A cysteine in a loop marks one side of the site studied here, on an HNH nuclease domain-containing protein. The other side is largely helical, with small alanines set among longer polar and charged residues. The binder is a nanobody whose loops, CDR1, CDR2 and CDR3, span both parts.

Target sequence: MAKSRRAKACDISQAVKAKVWERDQHRCIFCGSAVNVMPNAHVVPASDGGMGIEENIITACTRLAENDCHFRFDNGTKEERAAMYAQARAHLKQFYPNLENIEVRYKKYRF

Starting nanobody sequence: QVQLVESGGGLVQAGGSLRLSCAASGFTDIVWRMEWYRQAPGKEREGVAAIWILGHGTRYADSVKGRFTISRDNAKNTVYLQMNSLKPEDTAVYYCNVKVVTDEETLESYWGQGTQVTVSA

Modelled complex:
Amino acid sequence: MAKSRRAKACDISQAVKAKVWERDQHRCIFCGSAVNVMPNAHVVPASDGGMGIEENIITACTRLAENDCHFRFDNGTKEERAAMYAQARAHLKQFYPNLENIEVRYKKYRF
Amino acid sequence: QVQLVESGGGLVQAGGSLRLSCAASGFTDIVWRMEWYRQAPGKEREGVAAIWILGHGTRYADSVKGRFTISRDNAKNTVYLQMNSLKPEDTAVYYCNVKVVTDEETLESYWGQGTQVTVSA
Repeated sequence: MAKSRRAKACDISQAVKAKVWERDQHRCIFCGSAVNVMPNAHVVPASDGGMGIEENIITACTRLAENDCHFRFDNGTKEERAAMYAQARAHLKQFYPNLENIEVRYKKYRF
Repeated sequence: QVQLVESGGGLVQAGGSLRLSCAASGFTDIVWRMEWYRQAPGKEREGVAAIWILGHGTRYADSVKGRFTISRDNAKNTVYLQMNSLKPEDTAVYYCNVKVVTDEETLESYWGQGTQVTVSA
């Protein structure tokens, strides 16, 4: 079954994952873990049209051993998610100073 | 007012140990991580060790792995650098750095004044 243009835009290519992995120094940006981490967390969620581009993807830990930052980023309390969102944005702005001017959400009609 | 107070530097013979401390106070923003940097005469400032606040993540420069240990006492808002097996090339001014996330979603650094570490042959 062919993916929609939106789904393709929100998927993360292996090329983007590789760039994000090296950018984030192989560590969870939130807690610094080098174990059980993946470069596949959307800052703007795919469900909200967040694209799979390096300006919207970060490396986060995925296990429940200590921090499970990817889960907390997606599903934590409102206050926790807001704080982690600010951390993610601050992290990305180090690499993309014009982040506010970069559209990270899929738009069907671009004018 | 944000304050970073470093202590523990000094003169030590090669093979010896020192423990640096950095007491942090006055932060109202989210503290993300605390780090140690060093700068030797005629060289650029370089990262030595980092500790993430949310977990137990630590990172070390290759030149100090196995000899230096960064740690934090959350109750005291203090970060430590235990330096063992010191070498003359470890001679530098050591700086504490605190990285915070601002209300503008930017990363800001706050620096201590530095503490001198001198390792004699």

Numbering is sequential along each chain and follows no antibody scheme. All structures and binding changes are computed, and none has been confirmed by measurement.

In the starting design, CDR2 lies along the target loop containing that cysteine, C31, while CDR3 follows the helical stretch from Y85 to Q94. CDR1 touches both. Every mutation is in the binder, and each design is made from, and compared with, the best design so far.

## Design 1: E104P and E105D

In CDR3, the backbones of E104 and E105 hydrogen-bond to target K93. E105 also lies against target Y85, A86 and R89, forming a salt bridge with the arginine. As far as binding the target goes, the pair is predicted to be highly detrimental. The variant cannot be placed reliably on the target. Proline restricts the backbone and aspartate shortens the reach of the charge, so either could disturb this segment.

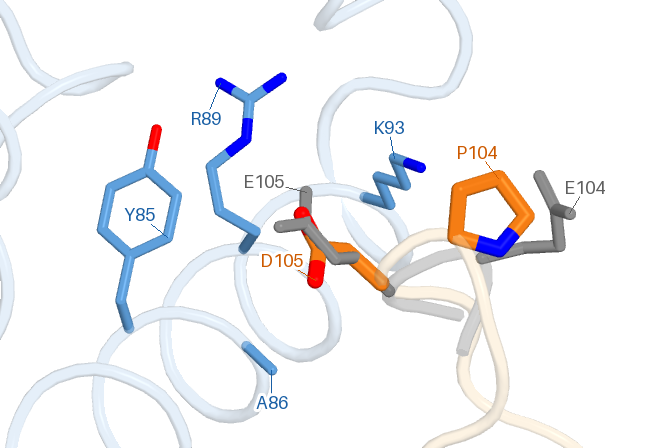
E104P and E105D near target Y85, A86, R89 and K93, with old side chains gray, new ones orange and target residues blue. Throughout, dashed lines are the polar contacts of just the one model drawn; the text counts only contacts that most of the models share.

## Design 2: G55T and V101M

G55 in CDR2 only grazes target C31 and N67, while V101 in CDR3 rests on target A86, Q87 and A90. For this variant, predicted affinity declines sharply, and no dependable binding geometry emerges. Methionine may be too long for the valine's place against the helix, or threonine may strain a loop that relies on glycine's flexibility.

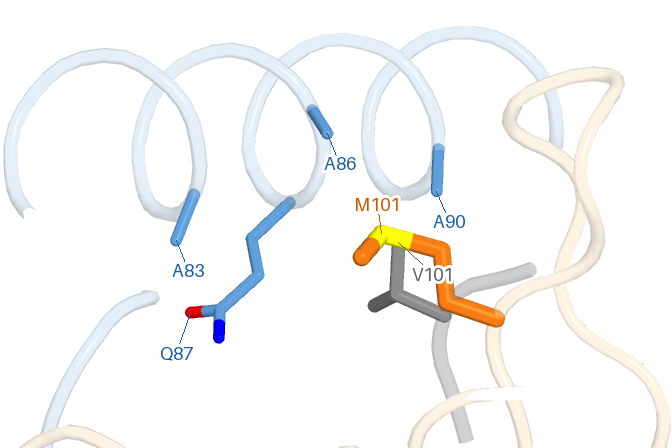
V101M beside target A83, A86, Q87 and A90.

## Design 3: I30L and W52G

I30 in CDR1 touches target A83. W52 in CDR2 covers target C31 and G32 and hydrogen-bonds to the backbone of target I29. The modelled hold on the target becomes much looser, and the binder's position is uncertain. Glycine gives up both the broad ring and its hydrogen-bond donor, making W52G the likelier cause, although I30L is not tested separately.

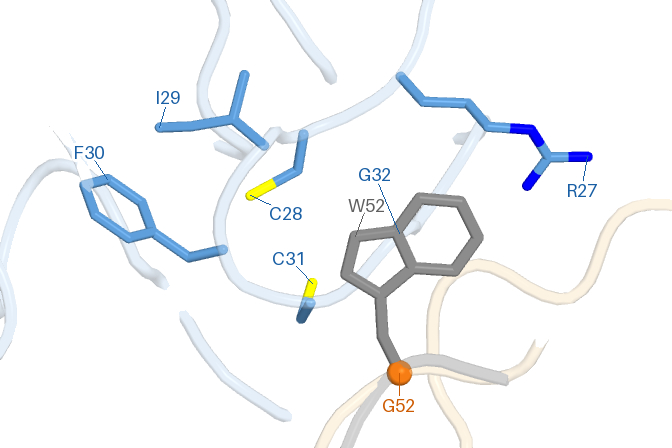
W52G, with the variant laid onto the earlier design's pose, beside target R27 through G32.

## Design 4: G55N, V101L and T106V

G55 skims target C31 and N67, V101 sits on target A86, Q87 and A90, and T106 in CDR3 brushes target A90 and K93. In the prediction, these mutations are very harmful to binding and leave no trustworthy pose. As in design 2, position 55 gains a side chain and position 101 grows, so crowding at either remains plausible.

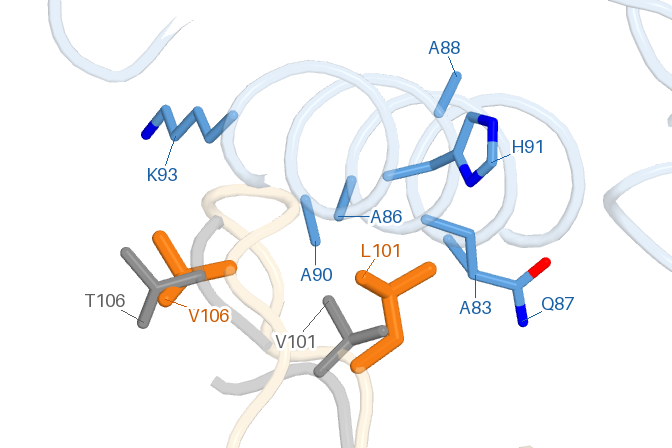
V101L and T106V, laid onto the earlier design's pose, near target A86, Q87, A90, H91 and K93.

## Design 5: T106V and L107S

T106 makes only glancing contact with target A90 and K93, and its neighbor L107 leans on target Q94. The computed affinity of this variant declines, and its placement is unresolved. Serine is small and polar, and probably cannot replace the nonpolar surface that leucine offers the helix.

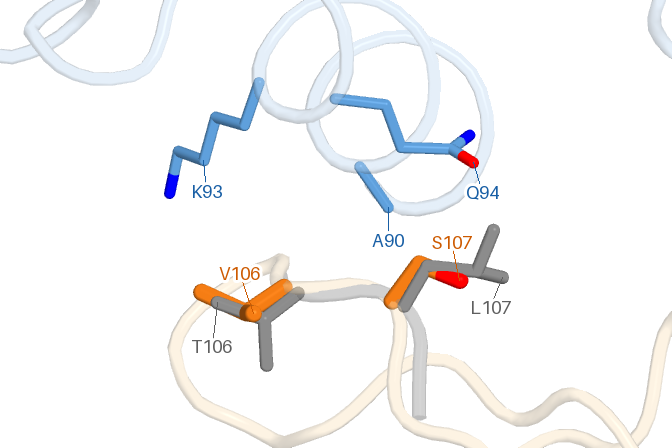
T106V and L107S beside target A90, K93 and Q94.

## Design 6: D29F, A50E and D103S

D29, A50 and D103 lie in CDR1, CDR2 and CDR3 respectively, and none has a persistent contact with the target. The predicted hold is neither appreciably tighter nor looser. The new residues also stay clear of the target, which may explain why such different chemistry is tolerated. The starting design remains the best so far.

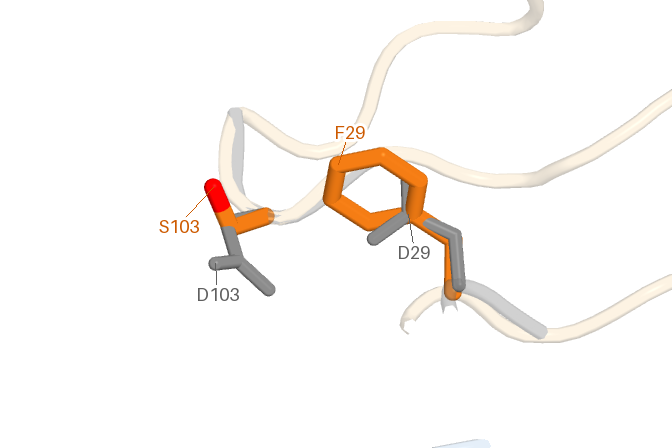
D29F and D103S, with no target residue close enough to be drawn.

## Design 7: V101W and L107A

Both positions face the target helix, V101 at A86, Q87 and A90, and L107 at Q94. For binding, the combination is expected to be strongly detrimental, and it yields no reliable complex. Tryptophan adds great bulk where valine already reaches the helix, while alanine withdraws surface further along. Either could unseat CDR3.

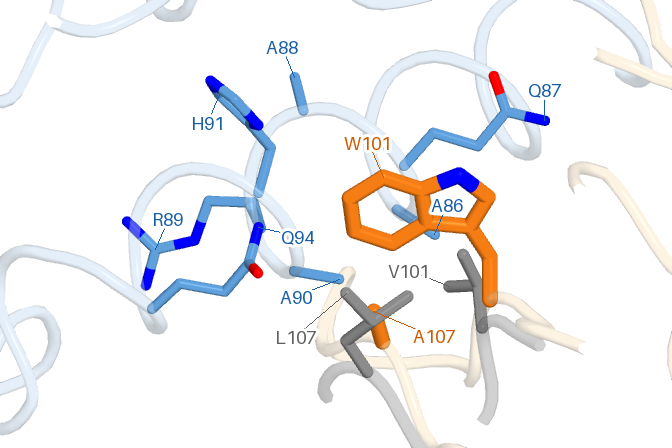
V101W and L107A, laid onto the earlier design's pose, along target A86 through H91 and Q94.

## Design 8: T106S and L107S

Serines replace T106, at the edge of target A90 and K93, and L107, against target Q94. Predicted affinity falls steeply, again without a well-defined pose. Design 5 shares L107S and suffers less, which suggests that nonpolar surface at position 106 also counts.

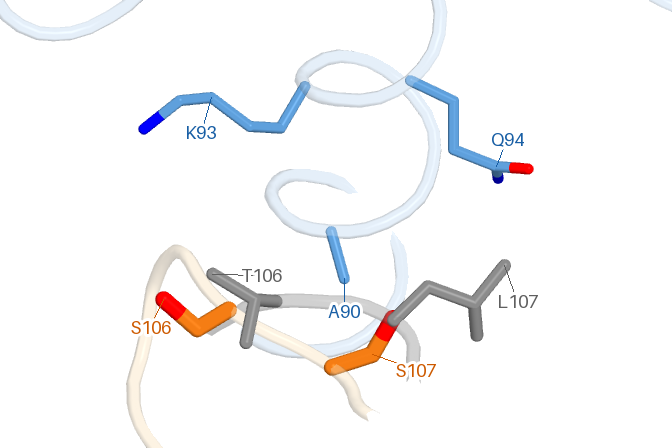
T106S and L107S next to target A90, K93 and Q94.

## Design 9: L54M and T106Y

L54 in CDR2 contacts target F30 and C31, whereas T106 hardly reaches target A90 and K93. The computed effect is a tighter hold. M54 keeps the contact with target F30 and, in place of C31, meets target C69 and M84. Its flexible, unbranched chain seems suited to this nonpolar patch. Y106 settles against target K93, plausibly because an aromatic ring pairs well with lysine's long side chain. Their shares of the gain are unknown, and both are carried forward in the new best design so far.

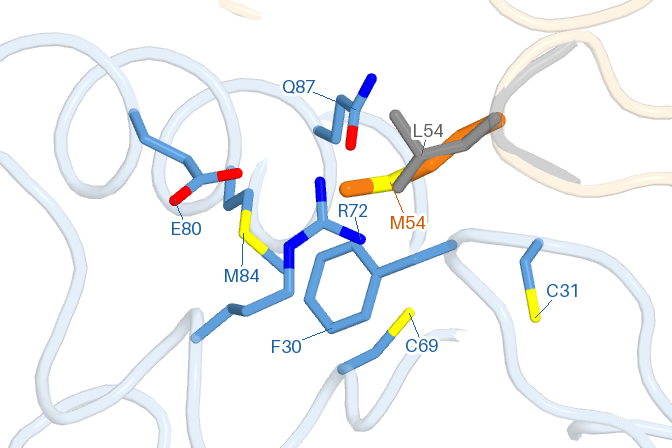
L54M among target F30, C31, C69, M84 and neighboring residues.

## Design 10: V101M and Y106N

V101 still rests on target A86, Q87 and A90, and the newly acquired Y106 on target K93. As far as predicted binding goes, these mutations are severely detrimental. No credible arrangement of the complex is found. Asparagine removes the ring that meets the lysine, and enlarging position 101 once more accompanies a large loss.

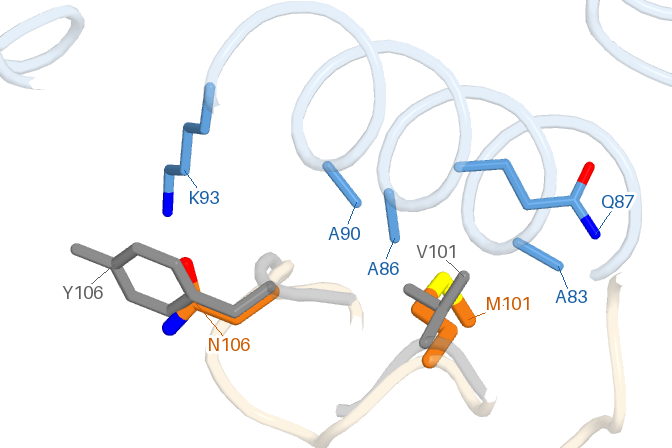
V101M and Y106N near target A83, A86, Q87, A90 and K93.

## Design 11: D103S and E108V

D103 and E108 are acidic CDR3 residues with no lasting target contact. For this variant, the modelled affinity improves. Neither S103 nor V108 engages the target steadily, so the contacts do not explain the gain. Reduced negative charge or a changed loop shape may contribute, though D103S also appears in the neutral design 6. Both mutations join the best design so far.

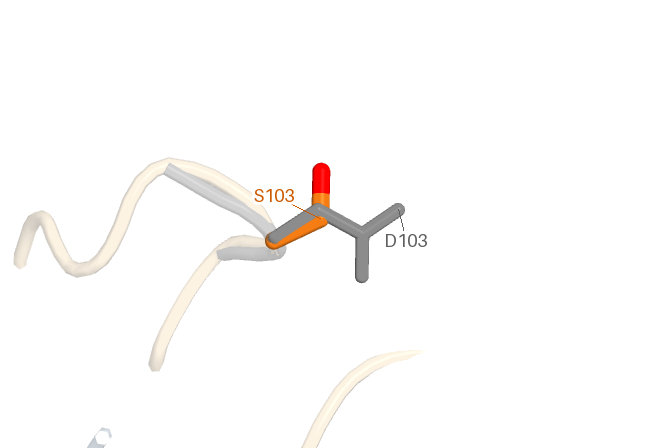
D103S, with no target residue near enough to be drawn.

## Design 12: G55S and E105D

G55 lightly touches target C31 and N67. E105 now forms salt bridges with target R89 and K93, although it also lies near the like charge of target E100. The predicted hold becomes far looser.

D105 keeps its contacts with target A86 and R89 and its backbone hydrogen bond to target K93, but the salt bridges vanish, probably because aspartate is too short. S55 presses on target C31, and the nearby backbone hydrogen bonds from binder G57 to target C31 and from binder T58 to target R27 are lost. Binder R59 also comes close to the like-charged target R27, while binder W32 gains contact with target Q87. Both sides of the interface are disturbed, so neither mutation can be blamed alone.

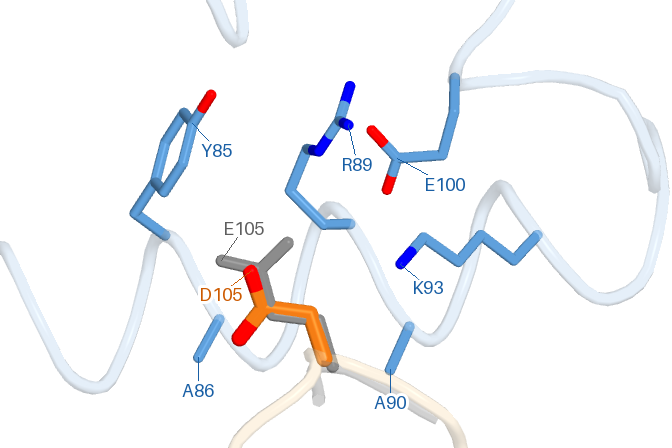
E105D with target A86, R89, K93 and E100 among the surrounding residues.

## Design 13: M54N and V101T

M54 occupies the patch formed by target F30, C69 and M84, and V101 spans target A86, Q87 and A90. The calculation finds this pair very damaging to binding. N54 only skims target F30, C31, N67 and Q87, while T101 keeps A86 and Q87 but loses A90. Both mutations put polar groups into nonpolar contacts. Threonine is close to valine in size, so position 101 may require hydrophobicity as well as compactness.

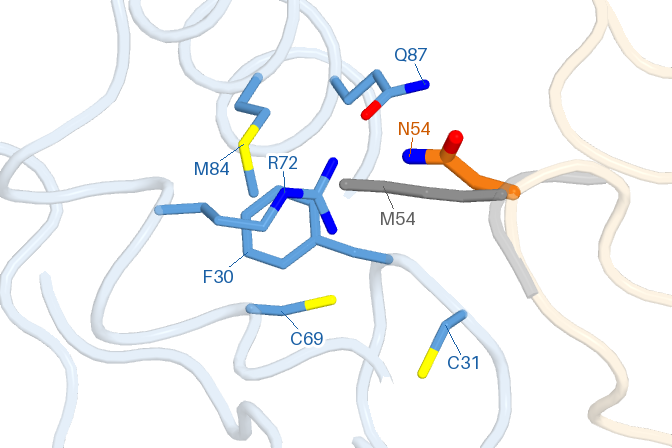
M54N near target F30, C31, C69, M84 and Q87.

## Design 14: I30Q, V100A and L107V

In the best design so far, I30 touches target A83 and Q87, V100 in CDR3 has no stable target contact, and L107 meets target Q94. The variant's affinity is predicted to improve.

Q30 still lies against target Q87 and now hydrogen-bonds to it and to the backbone of target A83, which isoleucine's side chain cannot do. V107 contacts target A90 as well as Q94, suggesting that a shorter side chain serves here if it retains some nonpolar bulk. Binder W32 gains contact with target Q87, and A100 stays out of the interface. The credit cannot be divided, and all three mutations are kept.

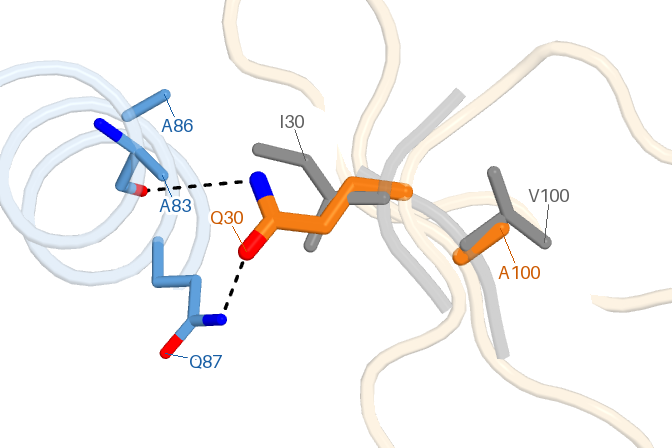
I30Q and V100A, with target A83, A86 and Q87.

## Design 15: M54V, E105Q and V107S

M54 lies against target F30, C69 and M84, with a backbone hydrogen bond to target N67. E105 pairs with target R89 and K93, and V107 covers target A90 and Q94. The expected result is a much looser hold, with no dependable pose. Each mutation removes something that plausibly matters: reach at 54, negative charge at 105 and nonpolar surface at 107.

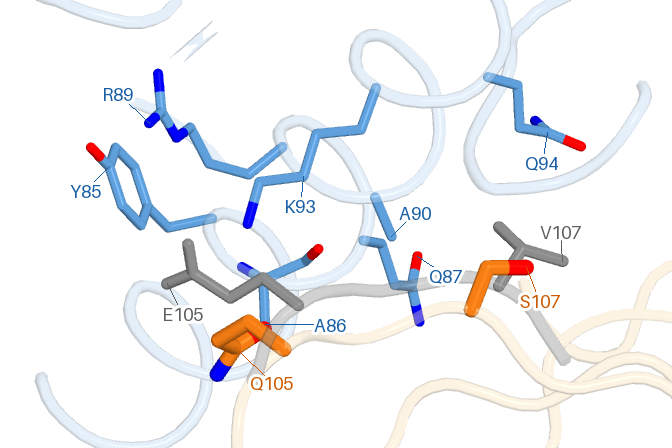
E105Q and V107S, laid onto the earlier design's pose, near target R89, A90, K93 and Q94.

## Design 16: Q30I, Y106T and V107L

These mutations restore the starting residues in place of Q30, which bonds to target A83 and Q87, Y106, which rests on target K93, and V107, which meets target A90 and Q94. For binding, the reversal is predicted to be detrimental.

I30 touches only target A83, T106 merely brushes target A90 and K93, and L107 keeps only target Q94. Binder E105 gains a backbone hydrogen bond with target A90 but loses its salt bridge to K93. Binder W32 parts from target Q87, and binder W52 loses its hydrogen bond to target I29. The replaced residues thus appear to help as a group, perhaps partly by positioning the rest of the interface.

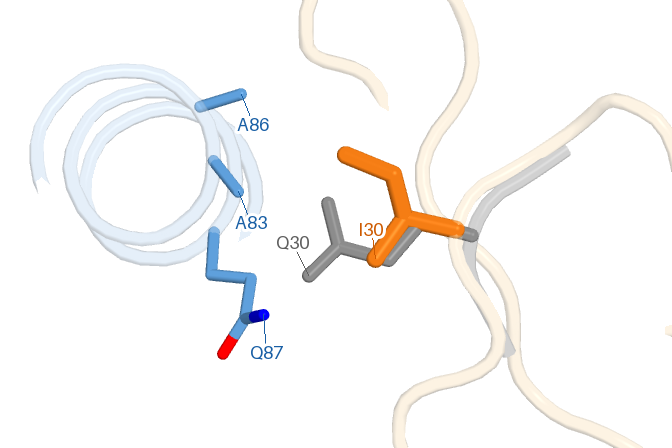
Q30I beside target A83, A86 and Q87.

## What the predictions favor

Design 14 is the best overall, carrying I30Q, L54M, V100A, D103S, T106Y, L107V and E108V. Its interface is modelled with confidence, and its predicted binding is far better than that of the starting design.

Final nanobody sequence: QVQLVESGGGLVQAGGSLRLSCAASGFTDQVWRMEWYRQAPGKEREGVAAIWIMGHGTRYADSVKGRFTISRDNAKNTVYLQMNSLKPEDTAVYYCNVKAVTSEEYVVSYWGQGTQVTVSA

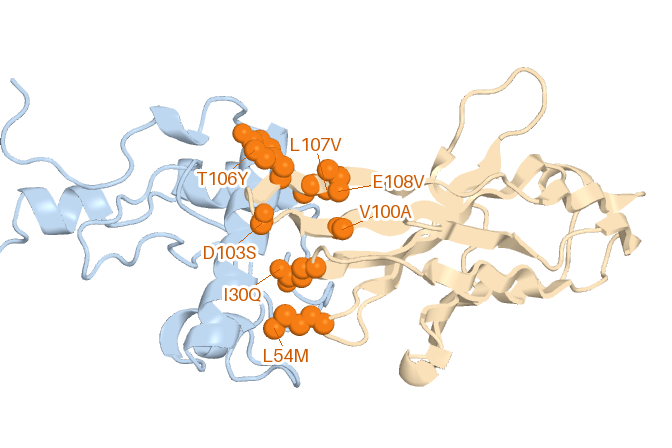
The final complex, with the target pale blue, the binder pale orange and side chains that differ from the start as orange spheres.

On the loop side, the predictions favor a binder that engages the target's backbone. Binder W32 and W52 hydrogen-bond to the main chain of target I29, while binder G57, T58 and R59 bond to target C31, R27 and Q25 respectively. Position 54 is best served by a long, flexible, nonpolar side chain reaching target F30, C69 and M84, and position 55 by glycine.

On the helical side, they favor an amide at binder position 30 for target A83 and Q87, and compact valines at 101 and 107 on either side of target A90. Glutamate at 105 has the length and charge to pair with target R89 and K93, and an aromatic ring at 106 adds contact with that lysine.

The predictions argue against removing the ring at 52, adding a side chain at 55, making 101 larger or polar, introducing proline at 104, shortening or neutralizing 105, and placing serine or alanine at 107. Because every design changes several residues at once, these preferences are inferred from combinations, and are best supported where they recur, at binder positions 55, 101, 105 and 107.